A glutamate flanked by alanines on an exposed helix is the most distinctive residue of this site, which lies on a DNA-binding MarR family transcriptional regulator from Actinomycetes. Facing it is an 88-residue helical minibinder. All the structures and outcomes here are computed predictions, and none has been measured.

Target sequence: MAVDSEPERLGLRYLTLAYRVRKVVDKHMASSGLSLARWKVLEILDAKGSIRQKALARELGFAERSITQAVESLASDRLVERRPDPADGRAKLVTLTDEGAAALAAGTEAGAEVLQRIFGTLDRKQLASLDKLLNVIDDAAGEN

Starting binder: SIEGRIRELLSRDNERGRVAIVAYIYRRLRPRLNRAIYRLIFRFWEEAAKGPTDAAIEALEELIRIVAKAYGMSEEEVFREIVAKVES

Predicted structure:
């Protein structure tokens, strides 16, 4: 894609950088059996307890097919468990296991270490300036 | 002291036991989690995989003290709960 302006060029650079940072985080969380995406699923379950798979999809902004695949993968690794909802047997409740809790605890620290290393290269004023700019961009993205 | 008993527990060296310990600590400390506690849990997790290293034992001792203080329990009582979790 040819870029015609400074905002377009910087926006594409931002997307590329975000992808690269995401990859580094995923790599460092891998020893815990997690990626950032899997970590977010476990974090929601930890915070909310046993919840329906559809509710989990809404919390994450995932399509139902995507959450089904993610939950199946996590269950295969014993990080979550699924059982029929007693109130509606067609629905599945998803719950964090002991293995999931341990992975979440370890992965949270692994992810934090990476982000501290990358973003800790900026001083306090630089971080505050970046935060302001990110808020501006985030607001504009939400309006569309 | 509790150190020798921790060393014996960790000398059994299996992943299931380490998972049980971390799950117990994490769930007990869930209402008070912060970066320092996460760092101790992670240090224990990494070091205990290597065996009953001094670092693993020290991290678990401190986590036991934090749980004991948070719940008004003795360190002995917390250790017994950990052993029960590992052996269940």
């Amino acid at each position: 894609m040819a870029v015609d302006s400074e905002p377009e060029r910087l926006g594409l650079r931002y997307l590329t950088l975000a992808y690269r940072v995401r990859k580094v985080v995923d790599k460092h969380m891998a020893s815990s059996g997690l990626s950032l995406a899997r970590w977010k699923v476990l974090e929601i379950l930890d915070a909310k307890g046993s919840i329906r798979q559809k509710a989990l999809a809404r919390e994450l902004g995932f399509a139902e097919r995507s959450i089904t695949q993610a939950v199946e993968s996590l269950a295969s690794d014993r990080l979550v468990e699924r059982r029929p909802d007693p109130a509606d047997g067609r629905a599945k409740l998803v719950t964090l296991t002991d293995e999931g809790a341990a992975a979440l605890a370890a992965g949270t620290e692994a992810g934090a270490e990476v982000l501290q290393r990358i973003f800790g290269t900026l001083d306090r004023k630089q971080l505050a300036s970046l935060d302001k700019l990110l808020n501006v961009i985030d607001d504009a993205a939400g309006e569309n | 002291s509790i150190e020798g008993r921790i060393r014996e527990l960790l000398s059994r060296d299996n992943e299931r036991g380490r998972v049980a310990i971390v799950a117990y600590i994490y769930r007990r400390l869930r209402p008070r989690l912060n970066r320092a506690i996460y760092r101790l849990i992670f240090r224990f997790w990494e070091e205990a995989a290597k065996g009953p290293t001094d670092a693993a034992i020290e991290a678990l001792e401190e986590l036991i003290r934090i749980v004991a203080k948070a719940y008004g329990m003795s360190e002995e009582e917390v250790f017994r709960e950990i052993v029960a979790k590992v052996e269940s």

That glutamate is the target's E109, which forms salt bridges with R35 and R39 on binder helix 3. From the same helix, Y38, F42 and W45 lie along the target's alanine-rich stretch from A105 to E113. On binder helix 2, Y26 and R30 engage target D46, while V19, V22 and A23 cover target D98, E99 and A102. Binder R27 and K85 both pair with target D98.

Trial 1 makes R35P and F42R, which together seem to diminish predicted affinity. The variant cannot be placed reliably on the target, so only the old contacts are informative. Proline gives up R35's salt bridge to target E109, and arginine puts a charge where a phenyl ring covered target A106, E109, A110 and E113. The starting design stays.

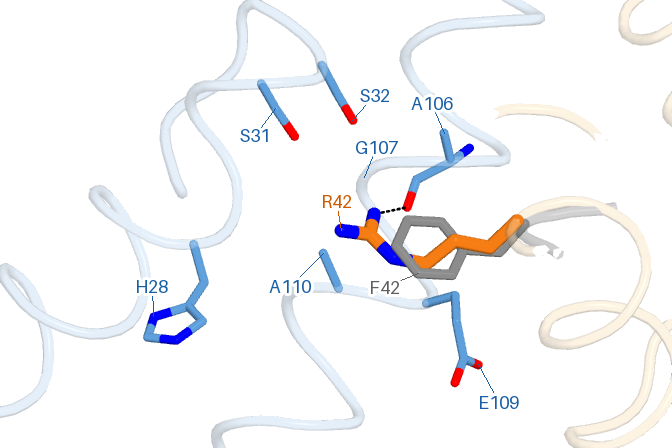
F42R near target A106, E109 and A110, with the old side chain in gray, the new one in orange and target residues in blue. The close-ups each come from a single predicted structure, whose polar contacts are dashed; the text counts only contacts that most of the models share.

Trial 2 makes R30K and F42Y. Judged against the starting design, the pair confers improved binding in the prediction. Binder K30 keeps the salt bridge to target D46, and also rests against that residue and hydrogen bonds to its backbone. Binder Y42 still holds a ring over target A106 and E109. Either mutation could account for the gain, and both are carried forward.

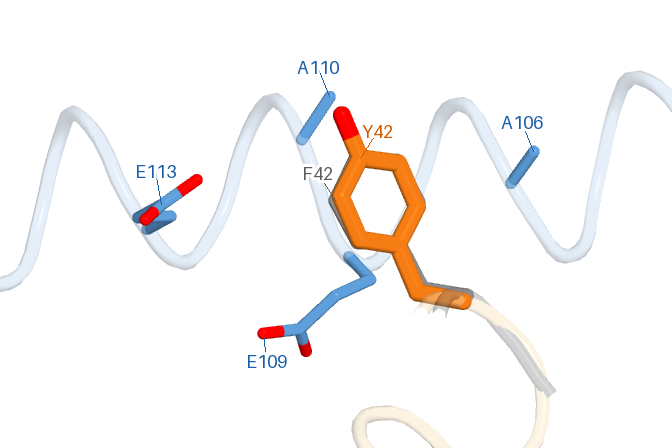
F42Y beside target A106, E109, A110 and E113.

Trial 3 makes K30R and Y42R, and we'd expect binding to be much weaker than that of the best design so far. No dependable complex emerges. Position 30 merely returns to its original arginine, so I suspect the loss of the ring over target A106 and E109, though the two effects aren't separated.

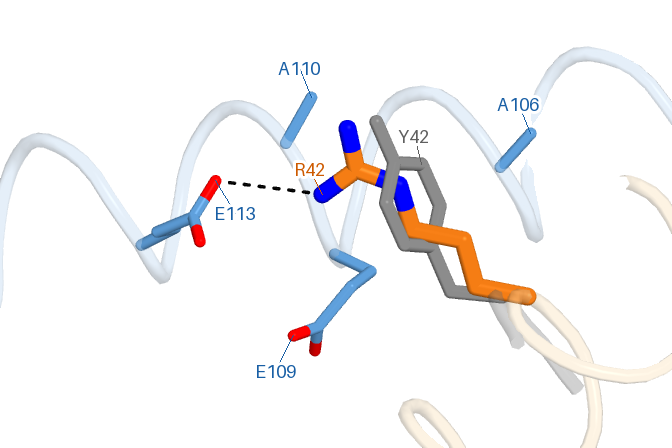
Y42R with target A106, E109, A110 and E113.

In trial 4, where R27M and Y38F are made, modelled affinity drops sharply, and the binder's placement becomes uncertain. Methionine cannot reproduce R27's salt bridge to target D98 or its hydrogen bonds to the backbone of target L96 and T97. Phenylalanine removes the hydroxyl from a ring lying against target T108 and E109. Either loss of polarity could be responsible.

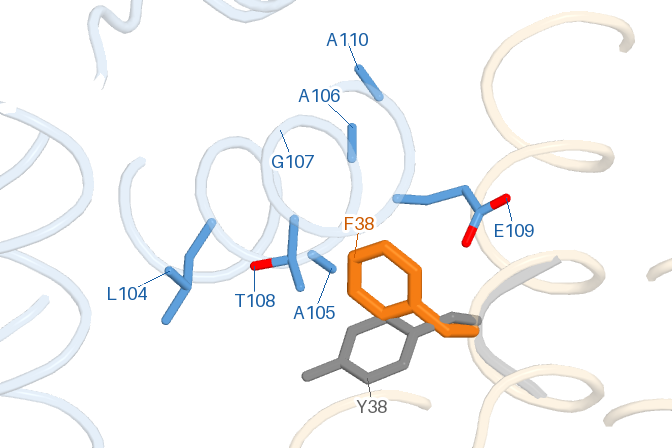
Y38F, overlaid on the earlier design's pose, near target A105, T108 and E109.

Trial 5 makes D13H and E46V, which appear to enhance computed affinity. Binder position 13 is in helix 1 and position 46 in helix 3, and neither touches the target consistently before or after, so contacts don't explain the gain. Removing negative charge may suit this acidic site, but that is a guess. Both mutations are kept.

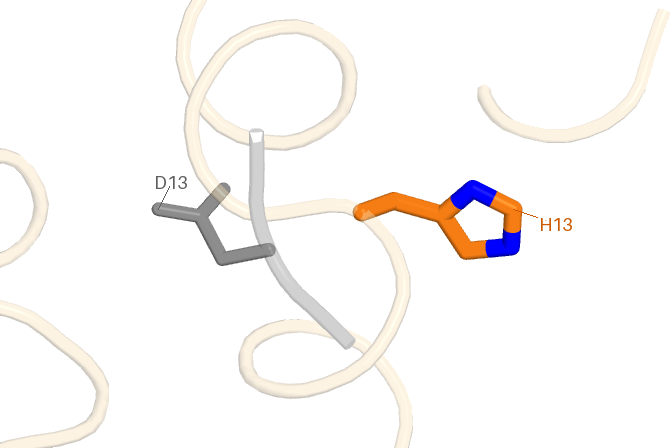
D13H, with no target residue close enough to be drawn.

Trial 6 makes Y26R and Y38R. Compared with the best design so far, they confer greatly diminished predicted binding. Binder Y26 had hydrogen bonded to target D46 while lying against L104 and A105, and binder Y38 had covered target T108 and E109. The arginines yield no trustworthy pose, which suggests that complementary charge cannot stand in for both rings at once.

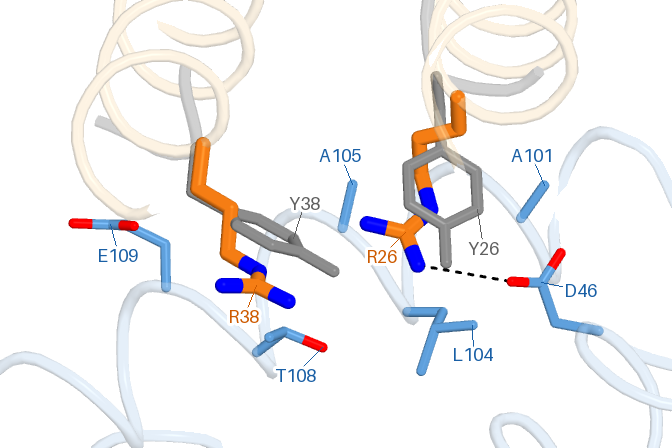
Y26R and Y38R among target D46, L104, A105, T108 and E109.

Trial 7 is the V19G, K30R variant, for which we'd expect far weaker binding than for the best design so far. Binder R30 retains the same kinds of contact with target D46 as lysine. Binder V19 had rested on target D98 and E99, whereas glycine only grazes D98 and A102. Binder Y26 also loses target L104, and binder R35 loses target A112. Glycine plausibly leaves a gap and loosens helix 2.

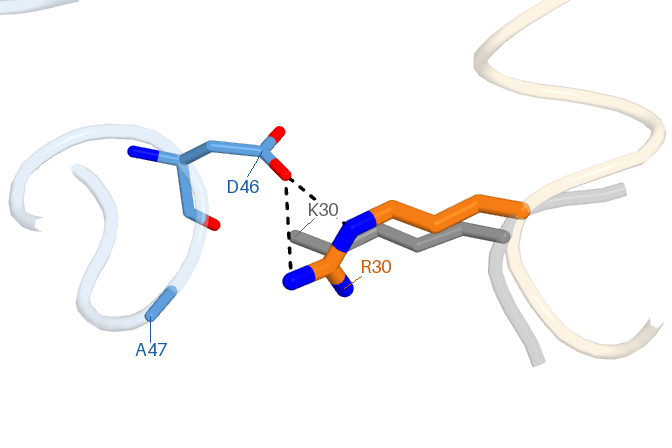
K30R next to target D46 and A47.

With K30V and Y42E in trial 8, predicted affinity falls steeply, and no convincing bound arrangement is found. Valine has neither the reach nor the charge to pair with target D46 as lysine did. Glutamate replaces a ring with a negative charge near target E109, where repulsion is likely.

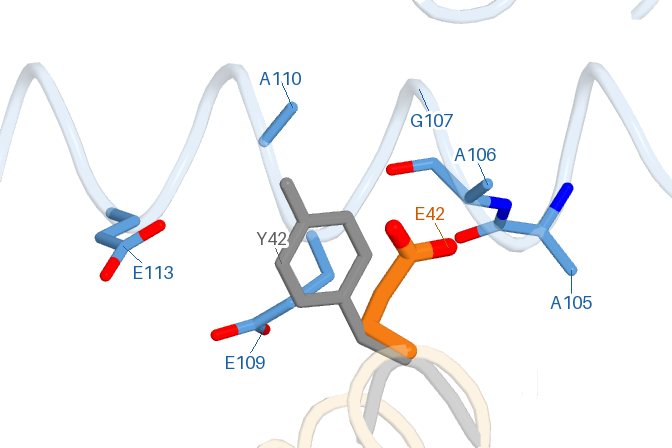
Y42E, superimposed on the earlier design's pose, near target A106, E109, A110 and E113.

Trial 9 makes N14G and A20L, which seem to enhance modelled affinity. Binder position 14 is in a loop and has no lasting target contact in either form. On helix 2, L20 reaches target D98, which alanine did not, while binder V19 lets go of it. The longer side chain may fill this edge better, although the loop glycine could contribute too. Both are carried forward.

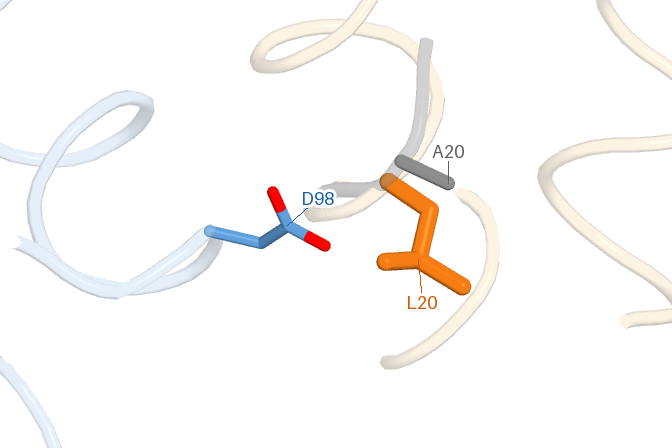
A20L beside target D98.

Trial 10 makes A23R and K30Y. Set against the best design so far, the pair confers much poorer computed binding and gives no reliable pose. Binder A23 sits directly against target D98, so arginine may be too large there despite its attractive charge. Tyrosine at binder position 30 also forfeits the salt bridge to target D46.

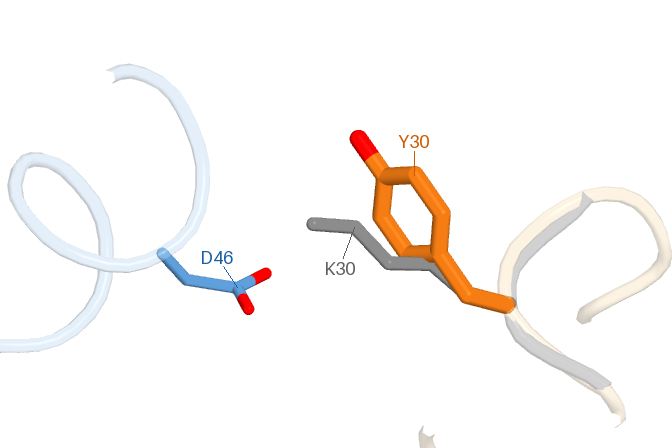
K30Y, laid onto the earlier design's pose, beside target D46.

For trial 11, with L20V and Y38F, we'd expect binding well below that of the best design so far. The shorter V20 only brushes target D98, and although binder V19 regains that contact, binder K85 loses its salt bridge there. Binder F38 lies on target T108 and E109 just as tyrosine did. The visible losses centre on target D98, but a cost from the missing hydroxyl can't be excluded.

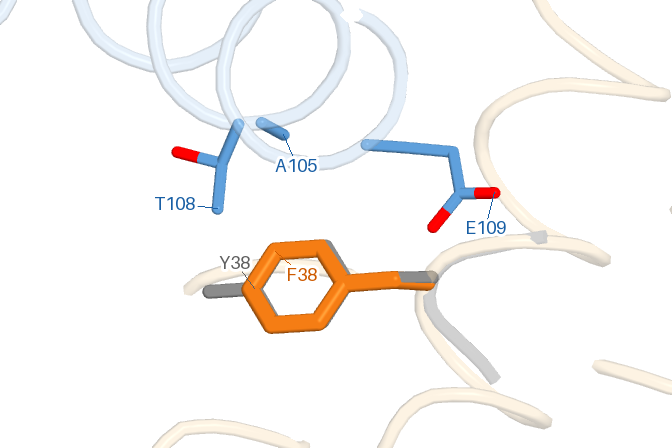
Y38F with target A105, T108 and E109.

Where K30N and Y42S are made, in trial 12, predicted affinity slips a long way. Binder N30 hydrogen bonds to target D46 but offers no charge. Binder S42 touches target E109 and leaves A106 and A110 uncovered, and binder R39 loses its hold on E109. A hydrogen bond gained from binder R27 to the backbone of target L96 apparently cannot compensate.

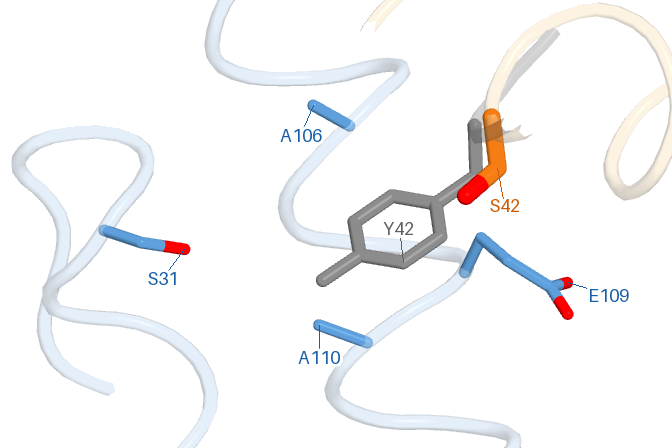
Y42S near target S31, A106, E109 and A110.

Trial 13 makes R35P and Y38R, which seem to leave predicted affinity intact. Proline gives up R35's contacts with target E109 and A112. Binder R38 loses target T108 but forms a salt bridge to E109, while binder R39 loses its own, and binder R27 gains a hydrogen bond to the backbone of target L96. My reading is that the glutamate can accept its positive partner from different positions. Neither mutation is kept.

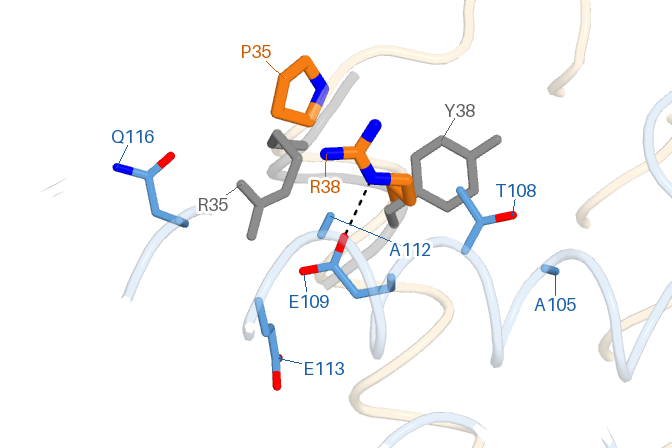
Y38R and R35P along target A105, T108, E109, A112, E113 and Q116.

Trial 14 makes R35T and Y42R. Relative to the best design so far, they confer sharply diminished binding in the model. Binder T35 scarcely reaches target E109, so that salt bridge goes. Binder R42 finds a new one with target E113 and stays against E109 and A110, but uncovers A106. The new charge pair appears not to repay those losses.

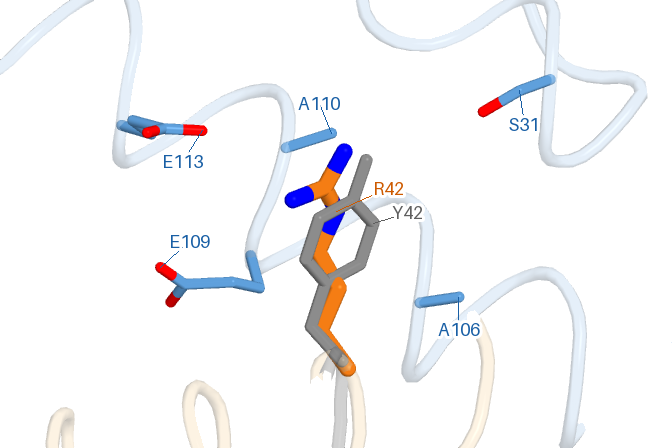
Y42R near target S31, A106, E109, A110 and E113.

Trial 15 combines R39L and Y42R, and expected binding is far weaker than for the best design so far. Binder L39 still leans on target E109 but cannot pair with its charge. Binder R42 bridges to target E113 while leaving both A106 and A110. Lost charge pairing and lost cover over the alanines could each contribute.

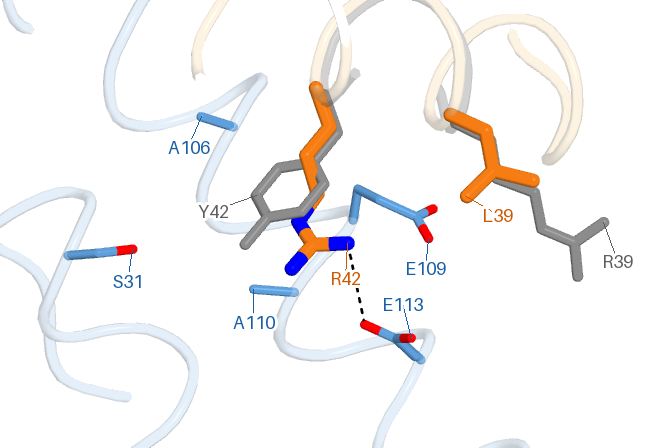
Y42R and R39L with target S31, A106, E109, A110 and E113.

In trial 16, where K30R and Y71F are made, modelled affinity is preserved. Binder R30 engages target D46 as lysine did, and binder R27 picks up a hydrogen bond to the backbone of target L96. Position 71, in binder helix 4, has no persistent target contact with either ring. This suggests that K30R was the lesser problem in trials 3 and 7, provided Y71F isn't hiding a cost. Neither mutation is kept.

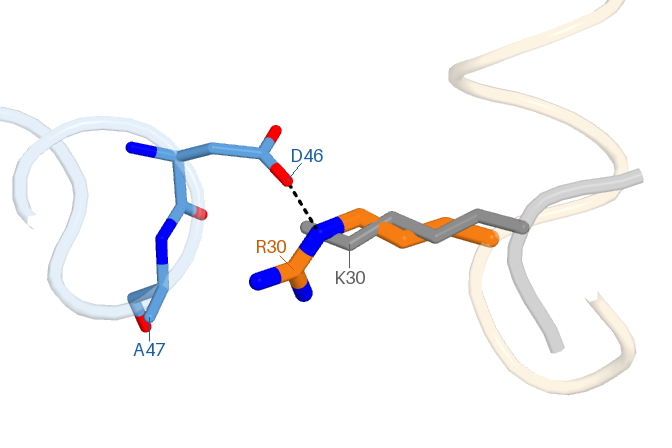
K30R beside target D46 and A47.

The overall best is the design from trial 9, which carries D13H, N14G, A20L, R30K, F42Y and E46V. It is predicted to bind far better than the starting design, and its interface is modelled with confidence.

Final binder: SIEGRIRELLSRHGERGRVLIVAYIYRRLKPRLNRAIYRLIYRFWVEAAKGPTDAAIEALEELIRIVAKAYGMSEEEVFREIVAKVES

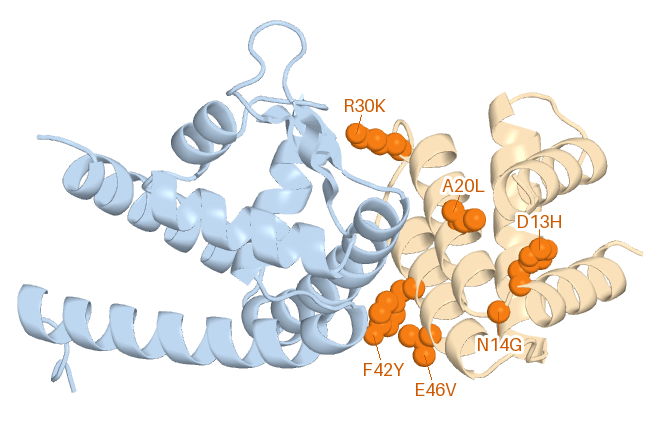
The whole final complex, with the target in pale blue, the binder in pale orange and the side chains that differ from the start as orange spheres.

The predictions favor a binder that meets this target's acidic residues with positive charges and covers its alanines with rings. On binder helix 2, that means lysine or arginine at 30 and tyrosine at 26 for target D46. Around target D98 to A102, the favored binder has valines at 19 and 22, leucine at 20 and a small alanine at 23, with R27 and K85 supplying charge. On helix 3, it has an aromatic residue at 42 beside W45 to cover target A106, tyrosine at 38, and arginines at 35 and 39 for target E109. Arginine at 38 is tolerated alongside R35P.

Because the mutations all come in pairs, advice on single positions remains inference. With that caveat, the predictions argue against charged or small residues at binder position 42, uncharged ones at 30, shorter side chains at 19 or 20 and bulk at 23. They also disfavor the variants that put phenylalanine at 38 or give up Y26, R27 or R39.